# An antibody Fv against the C-terminal domain of Spo0A

We start with an antibody Fv that rests its heavy-chain loops on a largely helical face of its target, the C-terminal domain of sporulation initiation factor Spo0A from Eubacteriales. Every structure and every effect on binding here comes from computation, with no experiment behind it.

The target: MSMRNIYRKIAKEHGITASEVKREMQGAIDYVYNKIDKSESEKIMQESIPRKGGIPTTEEFIKSLAHKIKR

The starting design: VH: QVQLVQSGAEVKKPGASVKVSCKAFGYIFLFYYIHWVRQAPGQGLEWVGWINPLSGDTRYAQKFQGRVTMTRDTSISTAYMELSRLRSDDTAVYYCARSFLRFSAHQIHYWGQGTMVTVSS VL: DIQMTQSPSSVSASVGDRVTIACQASQSISRSLNWYQQRPGKAPQLLIYKASNLKSGVPSRFSGSGSGTDFTLTINSLQPEDFATYYCQQYSSSTFTFGGGTKLEIK

Structure prediction before any mutation:
């Protein structure tokens, strides 16, 4: 399922826009990556998620989780 | 096909602990809070707390502080609620339910089937 | 924790009636209030979110209003399937609270 379809499905369910869904999901990721008081296991997990920037995009994060489940 | 499936009924004695599970299907577990809500027989709904599966953060209603622990296992998309030092007035159906991560909208939607916990001597 | 007071605790009404259920918060919650319907033997279902927005699939005979501390749920032209218990729920703080419920019974 594409990221666009994921956002649209959640958006329809909650009566908000796909852009709002994308922003909220990314905001949740940003929050956990920007937390100061992280456990060591949290740090290791966060560093394991491939990304082009300092914080993974929602797509990068979800793609990484799907790959880990299959392996 | 969003579904929350809870563990089976429990019978406990006063002073014991109970741990109820809630397995999520059909959605991205990490992006939805899991709430626990209980209902004593013939009584109203009582919010117990929530867990954010992504961060592991929790919040509990004041009356449950120190007796409840909410956890999750993200590898099996399962949330848990453990309630300790059980009393007879903890007898209730315990529901899990989800809401999206947007604080301002906190729509608790899609409820599990409920788990009856009976506390009797 | 923010206290939520519902009134009345029960109401008897007939099919076709208009019913109004009130909910009062112990402090201002702006519009951070949801309404739920619970039919006997079932889990609650969300009806209205953010005080006045109908959840998808909820009939238009349901409406919600209010802001601050005083909120109402109105059911126009009551139908047989509407006989249930109704709960308000605040989410203004990080700890949530349900109202005590209003049982809607057939007269």

HC and LC mark the binder's heavy and light chains, and numbering runs sequentially along each chain.

HC I28, L30, F31 and L54 cover a hydrophobic patch that includes target M25, I29, F61 and I62, while HC F100 lies against target I10, H14, V21 and M25. HC D57 hydrogen-bonds to target Y31 and pairs with target K35. Target E13 forms a salt bridge with HC R98, and its backbone accepts a hydrogen bond from LC K55.

## 1. HC A105L and Q107M

We begin in CDR-H3, where HC A105 has no lasting contact and HC Q107 only grazes target E13 and H14. The mutant is a better predicted binder. It becomes the incumbent, the design we build on and compare against.

HC L105 now reaches target I16, and HC M107 settles against target E13 and H14. The added nonpolar contact probably outweighs the hydrogen bond that LC K55 loses, though we cannot divide the credit.

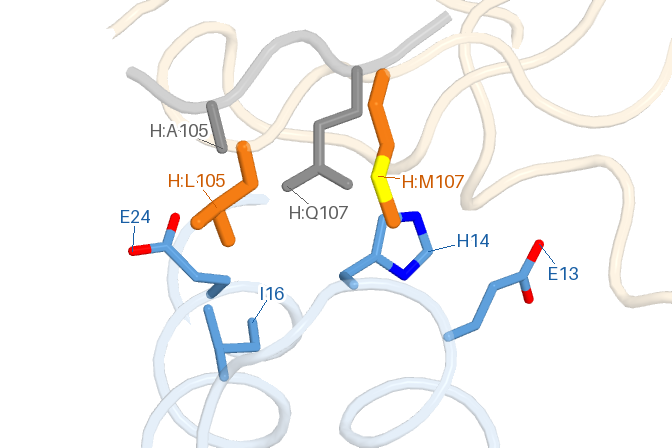
HC Q107M and A105L near target E13, H14 and I16, with old side chains gray, new ones orange and target residues blue. These views use one predicted model apiece and draw its polar contacts as dashes; the text counts only contacts that most of the models share.

## 2. HC L30I and D57W

HC L30, in CDR-H1, leans on target F61 and L65; HC D57, in CDR-H2, hydrogen-bonds to target Y31. Predicted affinity is far lower, so the incumbent stays.

Isoleucine keeps the same partners, while tryptophan trades the hydrogen bond for packing. HC F31 also loses target F61, and HC S55 loses a backbone hydrogen bond to target K35. The new shapes may be displacing their neighbors.

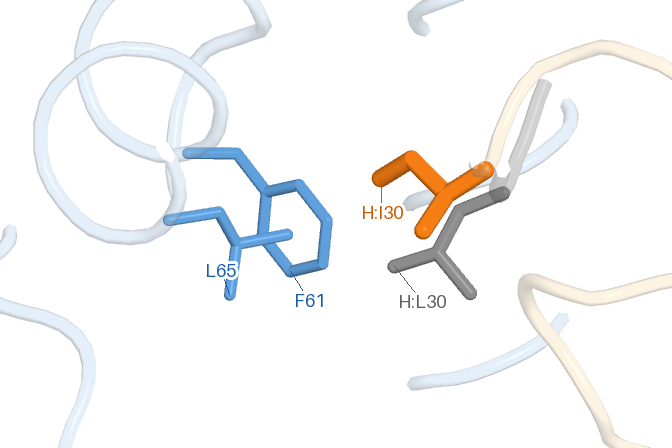
HC L30I beside target F61 and L65.

## 3. HC R102I, L105A, M107K and H109T

Back in CDR-H3, HC R102 has no stable partner, L105 touches target I16, HC M107 covers target E13 and H14, and HC H109 brushes target E13. This mutant ranks far lower and is dropped.

HC I102 gains target E24 and M25, but the other mutated positions lose most or all of their contact, and the HC R98 salt bridge disappears. A loosened hold around target E13 is a plausible cause.

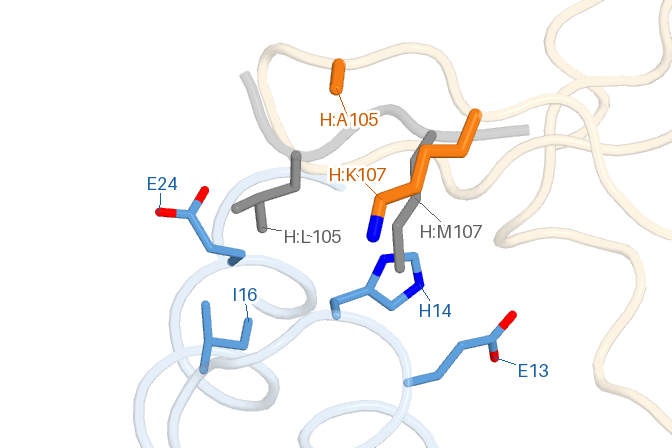
HC M107K and L105A with target E13, H14 and I16.

## 4. HC L30W, F31W and L101V, with LC Y49N

HC L30 and F31 sit on the hydrophobic patch around target F61. HC L101 just reaches target A28, and framework residue LC Y49 skims target H14 and G15. Together, the mutations are expected to reduce affinity sharply, and none is kept.

The tryptophans retain the old partners and add target M45, and HC V101 meets target A28, although HC F100 loses target V21. These contacts hardly explain so large a drop; perhaps the bulky rings fit poorly.

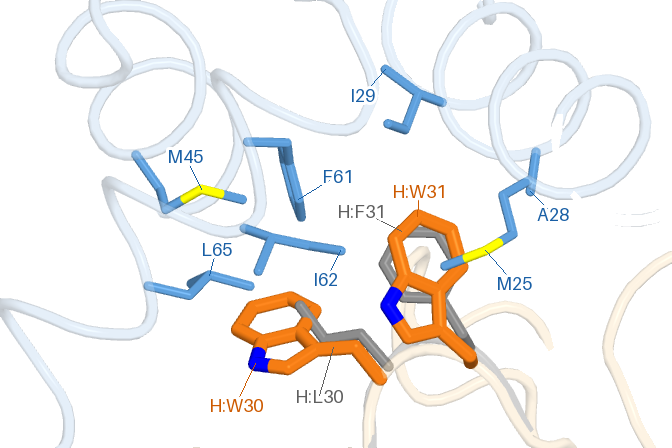
HC F31W and L30W among target M25, I29, M45, F61, I62 and L65.

## 5. HC L30N, L54F and S55K, with LC Y49W

HC L30 covers target F61 and L65, and HC L54 contacts target A28, V32 and F61. HC S55 touches target Y31 and bonds to target K35, while LC Y49 makes only glancing contact. We get a poorer predicted binder and keep the incumbent.

HC F54 adds target I29, and LC W49 rests on target H14 and G15. However, HC N30 scarcely reaches the patch, and the hydrogen bonds to target Y31 and K35 vanish. Those losses seem to outweigh the aromatic gains.

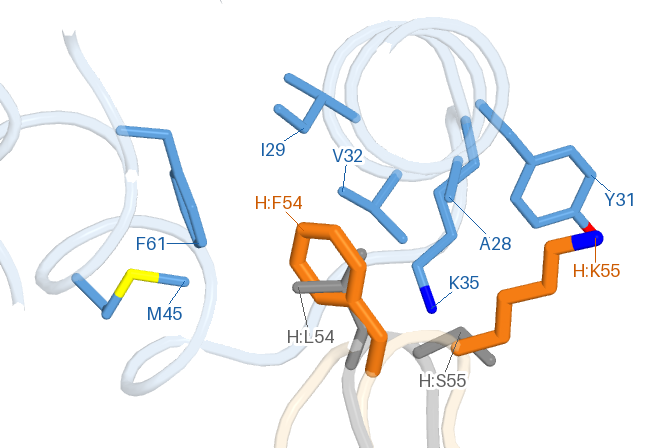
HC L54F and S55K near target A28, I29, Y31, V32 and K35.

## 6. HC F31R, L101Y, L105H and Y110V

HC F31 nestles among target M25, I29, F61 and I62, and HC L105 meets target I16. HC L101 and Y110 lightly touch target A28 and E13, respectively. The mutant ranks far below the incumbent and is set aside.

No reliable bound arrangement emerges, so we cannot read new contacts. Burying arginine's charge in a hydrophobic patch would be costly, but the other mutations may contribute.

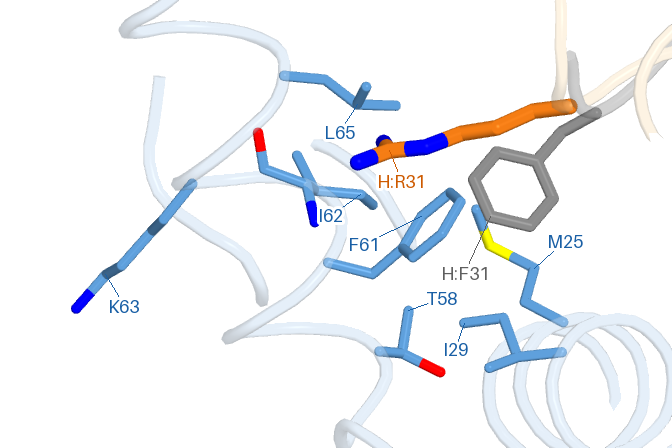
HC F31R, overlaid on the incumbent's pose, with target M25, I29, F61 and I62.

## 7. HC L101V and M107Q

Here HC L101 grazes target A28, and HC M107 lies along target E13 and H14. Predicted affinity is essentially unchanged, and the incumbent stands.

Valine sits against target A28, and glutamine hydrogen-bonds to the backbone of target H14, while HC D57 loses its bond to target Y31. The exchanges may simply balance, which suggests that methionine is not essential here.

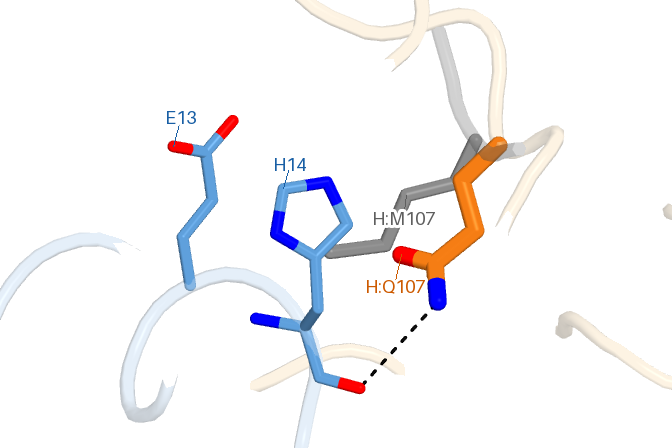
HC M107Q next to target E13 and H14.

## 8. HC S55Y and M107Q

The same reversion of HC M107, beside target E13 and H14, now accompanies a mutation of HC S55, which contacts target Y31 and K35. This pair is a much poorer predicted binder and is discarded.

Glutamine again bonds to target H14. Tyrosine lies on target Y31 and V32, but the backbone bond to target K35 is gone, as is the HC D57 bond. Since mutant 7 tolerates both the glutamine and that last loss, suspicion falls on a large ring replacing a small serine.

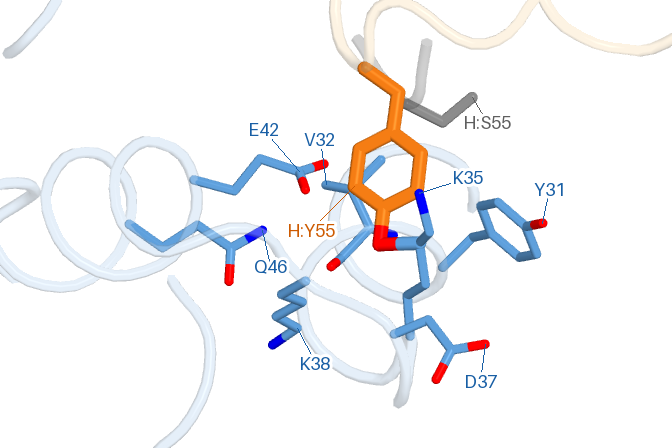
HC S55Y with target Y31, V32 and K35.

## 9. HC I28L, Y32Q, D57I and F100A

HC I28 touches target I62, HC Y32 skims target I10, E13 and H14, and HC D57 bonds to target Y31. HC F100 spans target I10, H14, V21 and M25. Predicted affinity falls steeply, leaving the incumbent in place.

The mutant cannot be placed on the target with confidence. Removing the HC F100 ring probably leaves a hydrophobic gap, though that mutation is not tested alone.

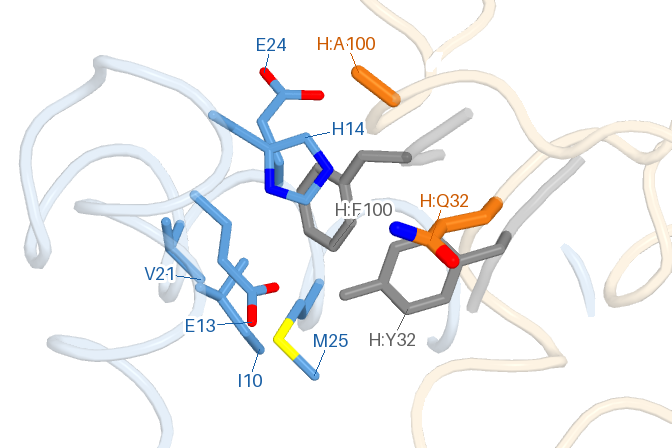
HC F100A and Y32Q facing target I10, E13, H14, V21 and M25.

## 10. HC R102K and F103R

Neither HC R102 nor F103, in CDR-H3, holds the target consistently. The mutations are expected to enhance affinity, and both enter the new incumbent.

HC K102 forms salt bridges with target E20 and E24, and HC L105 gains target H14. HC R103 finds no regular partner. Matching positive charge to this acidic patch is the likely benefit, but the result belongs to the pair.

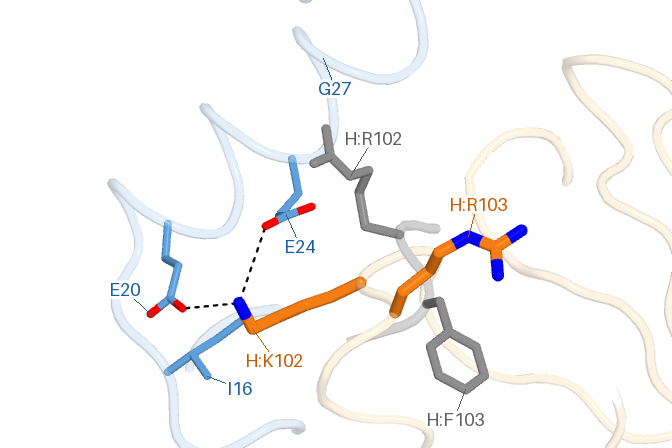
HC R102K and F103R near target I16, E20 and E24.

## 11. HC G26Q, L30I, F31W and L105M

HC G26 makes no persistent contact, HC L30 and F31 occupy the hydrophobic patch, and HC L105 touches target H14. The mutant ranks lower and goes no further.

Glutamine stays unengaged, and tryptophan and methionine keep their predecessors' partners. But HC I30 loses target F61, and HC I28 loses target I62. As in mutant 4, reshaping CDR-H1 may spoil its fit.

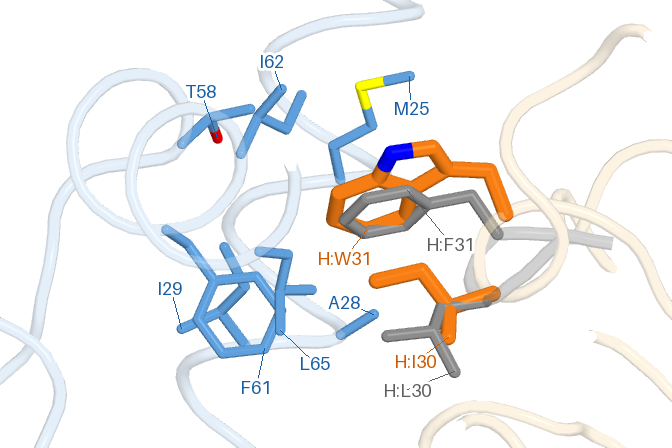
HC F31W and L30I against target M25, I29, F61, I62 and L65.

## 12. HC K102S and M107K

HC K102 pairs with target E20 and E24, while HC M107 rests on target H14. With both replaced, predicted affinity is lower, so we retain the incumbent.

Serine still touches target E24 but cannot form salt bridges. HC R103 now pairs with target E24, and HC K107 bonds to the backbone of target E13. Apparently these gains do not replace a lysine that reaches both glutamates, although HC M107K may carry its own cost.

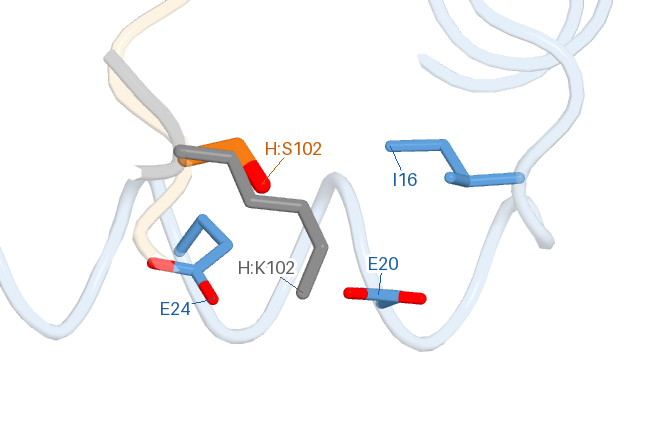
HC K102S beside target I16, E20 and E24.

## 13. HC Y32R and L101W

Both positions make only faint contact: HC Y32 with target I10, E13 and H14, and HC L101 with target E24 and A28. The result is a far poorer predicted binder, and the incumbent holds.

Its modelled placement is too uncertain for contacts to explain why. A lightly touching position may still lack room for a charge or a large ring.

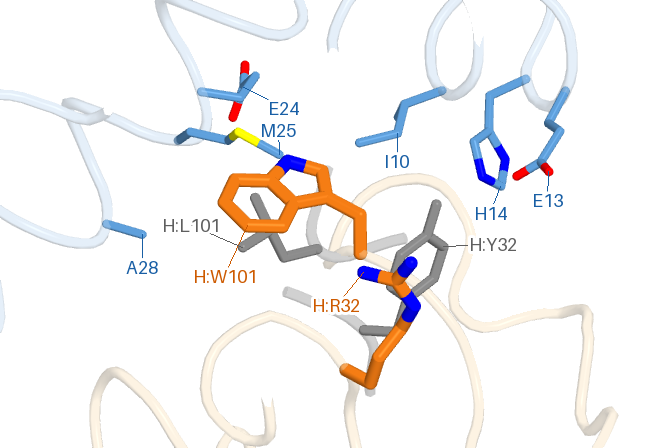
HC L101W and Y32R with target I10, E13, H14, E24 and A28.

## 14. HC D57W and L101A

HC D57 supplies the hydrogen bond to target Y31, and HC L101 brushes target E24 and A28. This combination is expected to reduce affinity and is not carried forward.

Tryptophan again contacts target Y31 without the bond, and alanine no longer reaches target A28. Since mutant 7 loses that bond with little net effect, tryptophan's bulk or the missing negative charge may matter more, and alanine may share the blame.

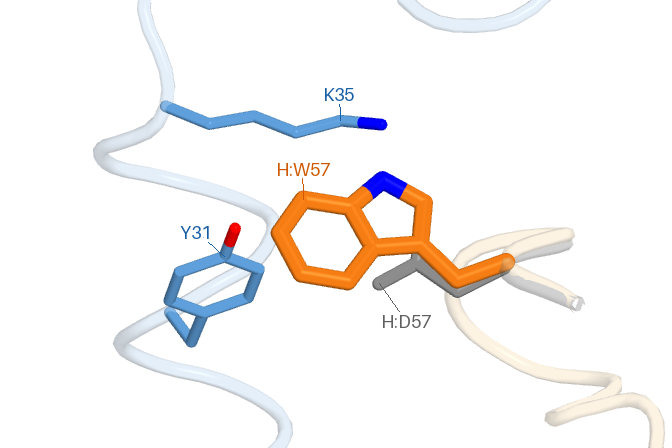
HC D57W alongside target Y31 and K35.

## 15. HC I28L and L101V, with LC R31S and K55R

HC I28 contacts target I6 and I62, and HC L101 grazes target E24 and A28. LC R31 and K55, in CDR-L1 and CDR-L2, have no stable target partners. The mutant ranks higher and becomes the incumbent, with all four mutations.

HC L28 keeps only target I62, HC V101 remains marginal, and neither LC position engages. HC D57 adds packing against target Y31, while HC L105 loses target H14. These small shifts do not explain the gain.

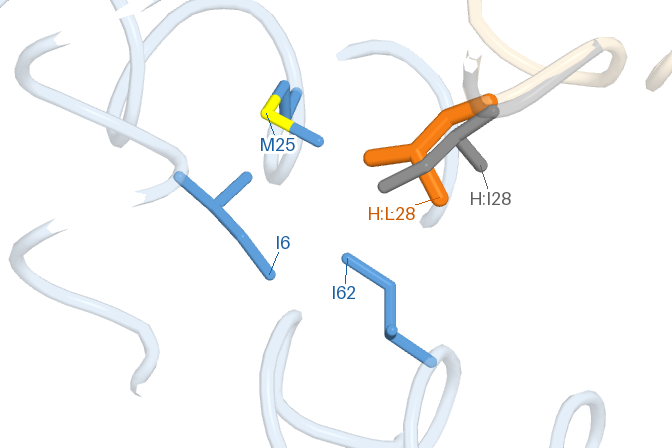
HC I28L near target I6, M25 and I62.

## 16. HC L30G and R98Y

HC L30 lies on target F61 and L65, and HC R98, in CDR-H3, forms the salt bridge with target E13. Predicted affinity is much lower, and neither mutation is kept.

Neither new residue holds the target, and HC L28 slips off target I62. HC Y27 and H109 pick up target I6 and E13, respectively, which seems too little to replace both a hydrophobic anchor and a charge pair.

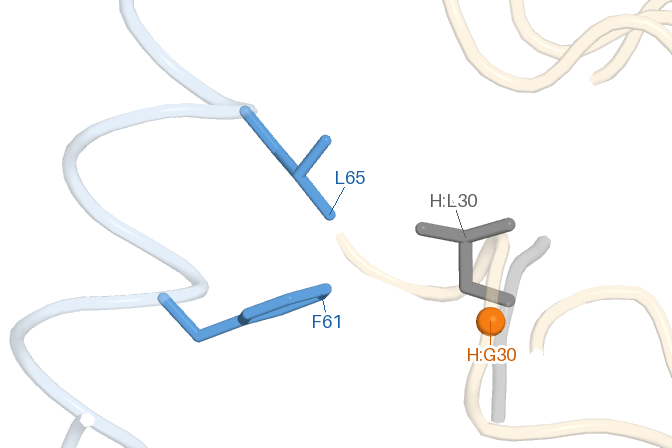
HC L30G opposite target F61 and L65.

## The resulting design and what the target wants

Our best design is mutant 15, which ranks far higher than the start and has a confidently predicted interface. It carries HC I28L, L101V, R102K, F103R, A105L and Q107M, plus LC R31S and K55R.

Its sequence: VH: QVQLVQSGAEVKKPGASVKVSCKAFGYLFLFYYIHWVRQAPGQGLEWVGWINPLSGDTRYAQKFQGRVTMTRDTSISTAYMELSRLRSDDTAVYYCARSFVKRSLHMIHYWGQGTMVTVSS VL: DIQMTQSPSSVSASVGDRVTIACQASQSISSSLNWYQQRPGKAPQLLIYKASNLRSGVPSRFSGSGSGTDFTLTINSLQPEDFATYYCQQYSSSTFTFGGGTKLEIK

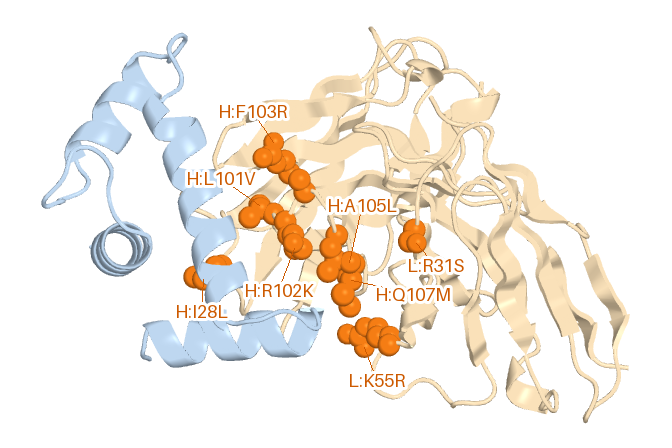
The whole final complex, with the target pale blue, the binder pale orange and side chains that differ from the start as orange spheres.

The predictions favor a hydrophobic center of well-fitted side chains: leucine at HC 28, 30 and 54 and phenylalanine at HC 31 around target F61 and I62, with HC F100 against target I10, V21 and M25.

Around that center, they favor positive charge facing the glutamates, with HC R98 at target E13 and HC K102 at target E20 and E24. Small polar HC S55 and D57 suit target Y31 and K35. HC M107 covers target H14, where glutamine also appears tolerable, and leucine or valine suits HC 101.

They disfavor combinations that put tryptophan or polar residues at HC 30 or 31, enlarge HC 55, 57 or 101, strip away the HC F100 ring, or remove the salt bridges. Because the mutations come in groups, these preferences are inferences. Across them, larger side chains often add contacts while predicted affinity falls, so the predictions favor preserving the fit of the center and matching charge at its edge.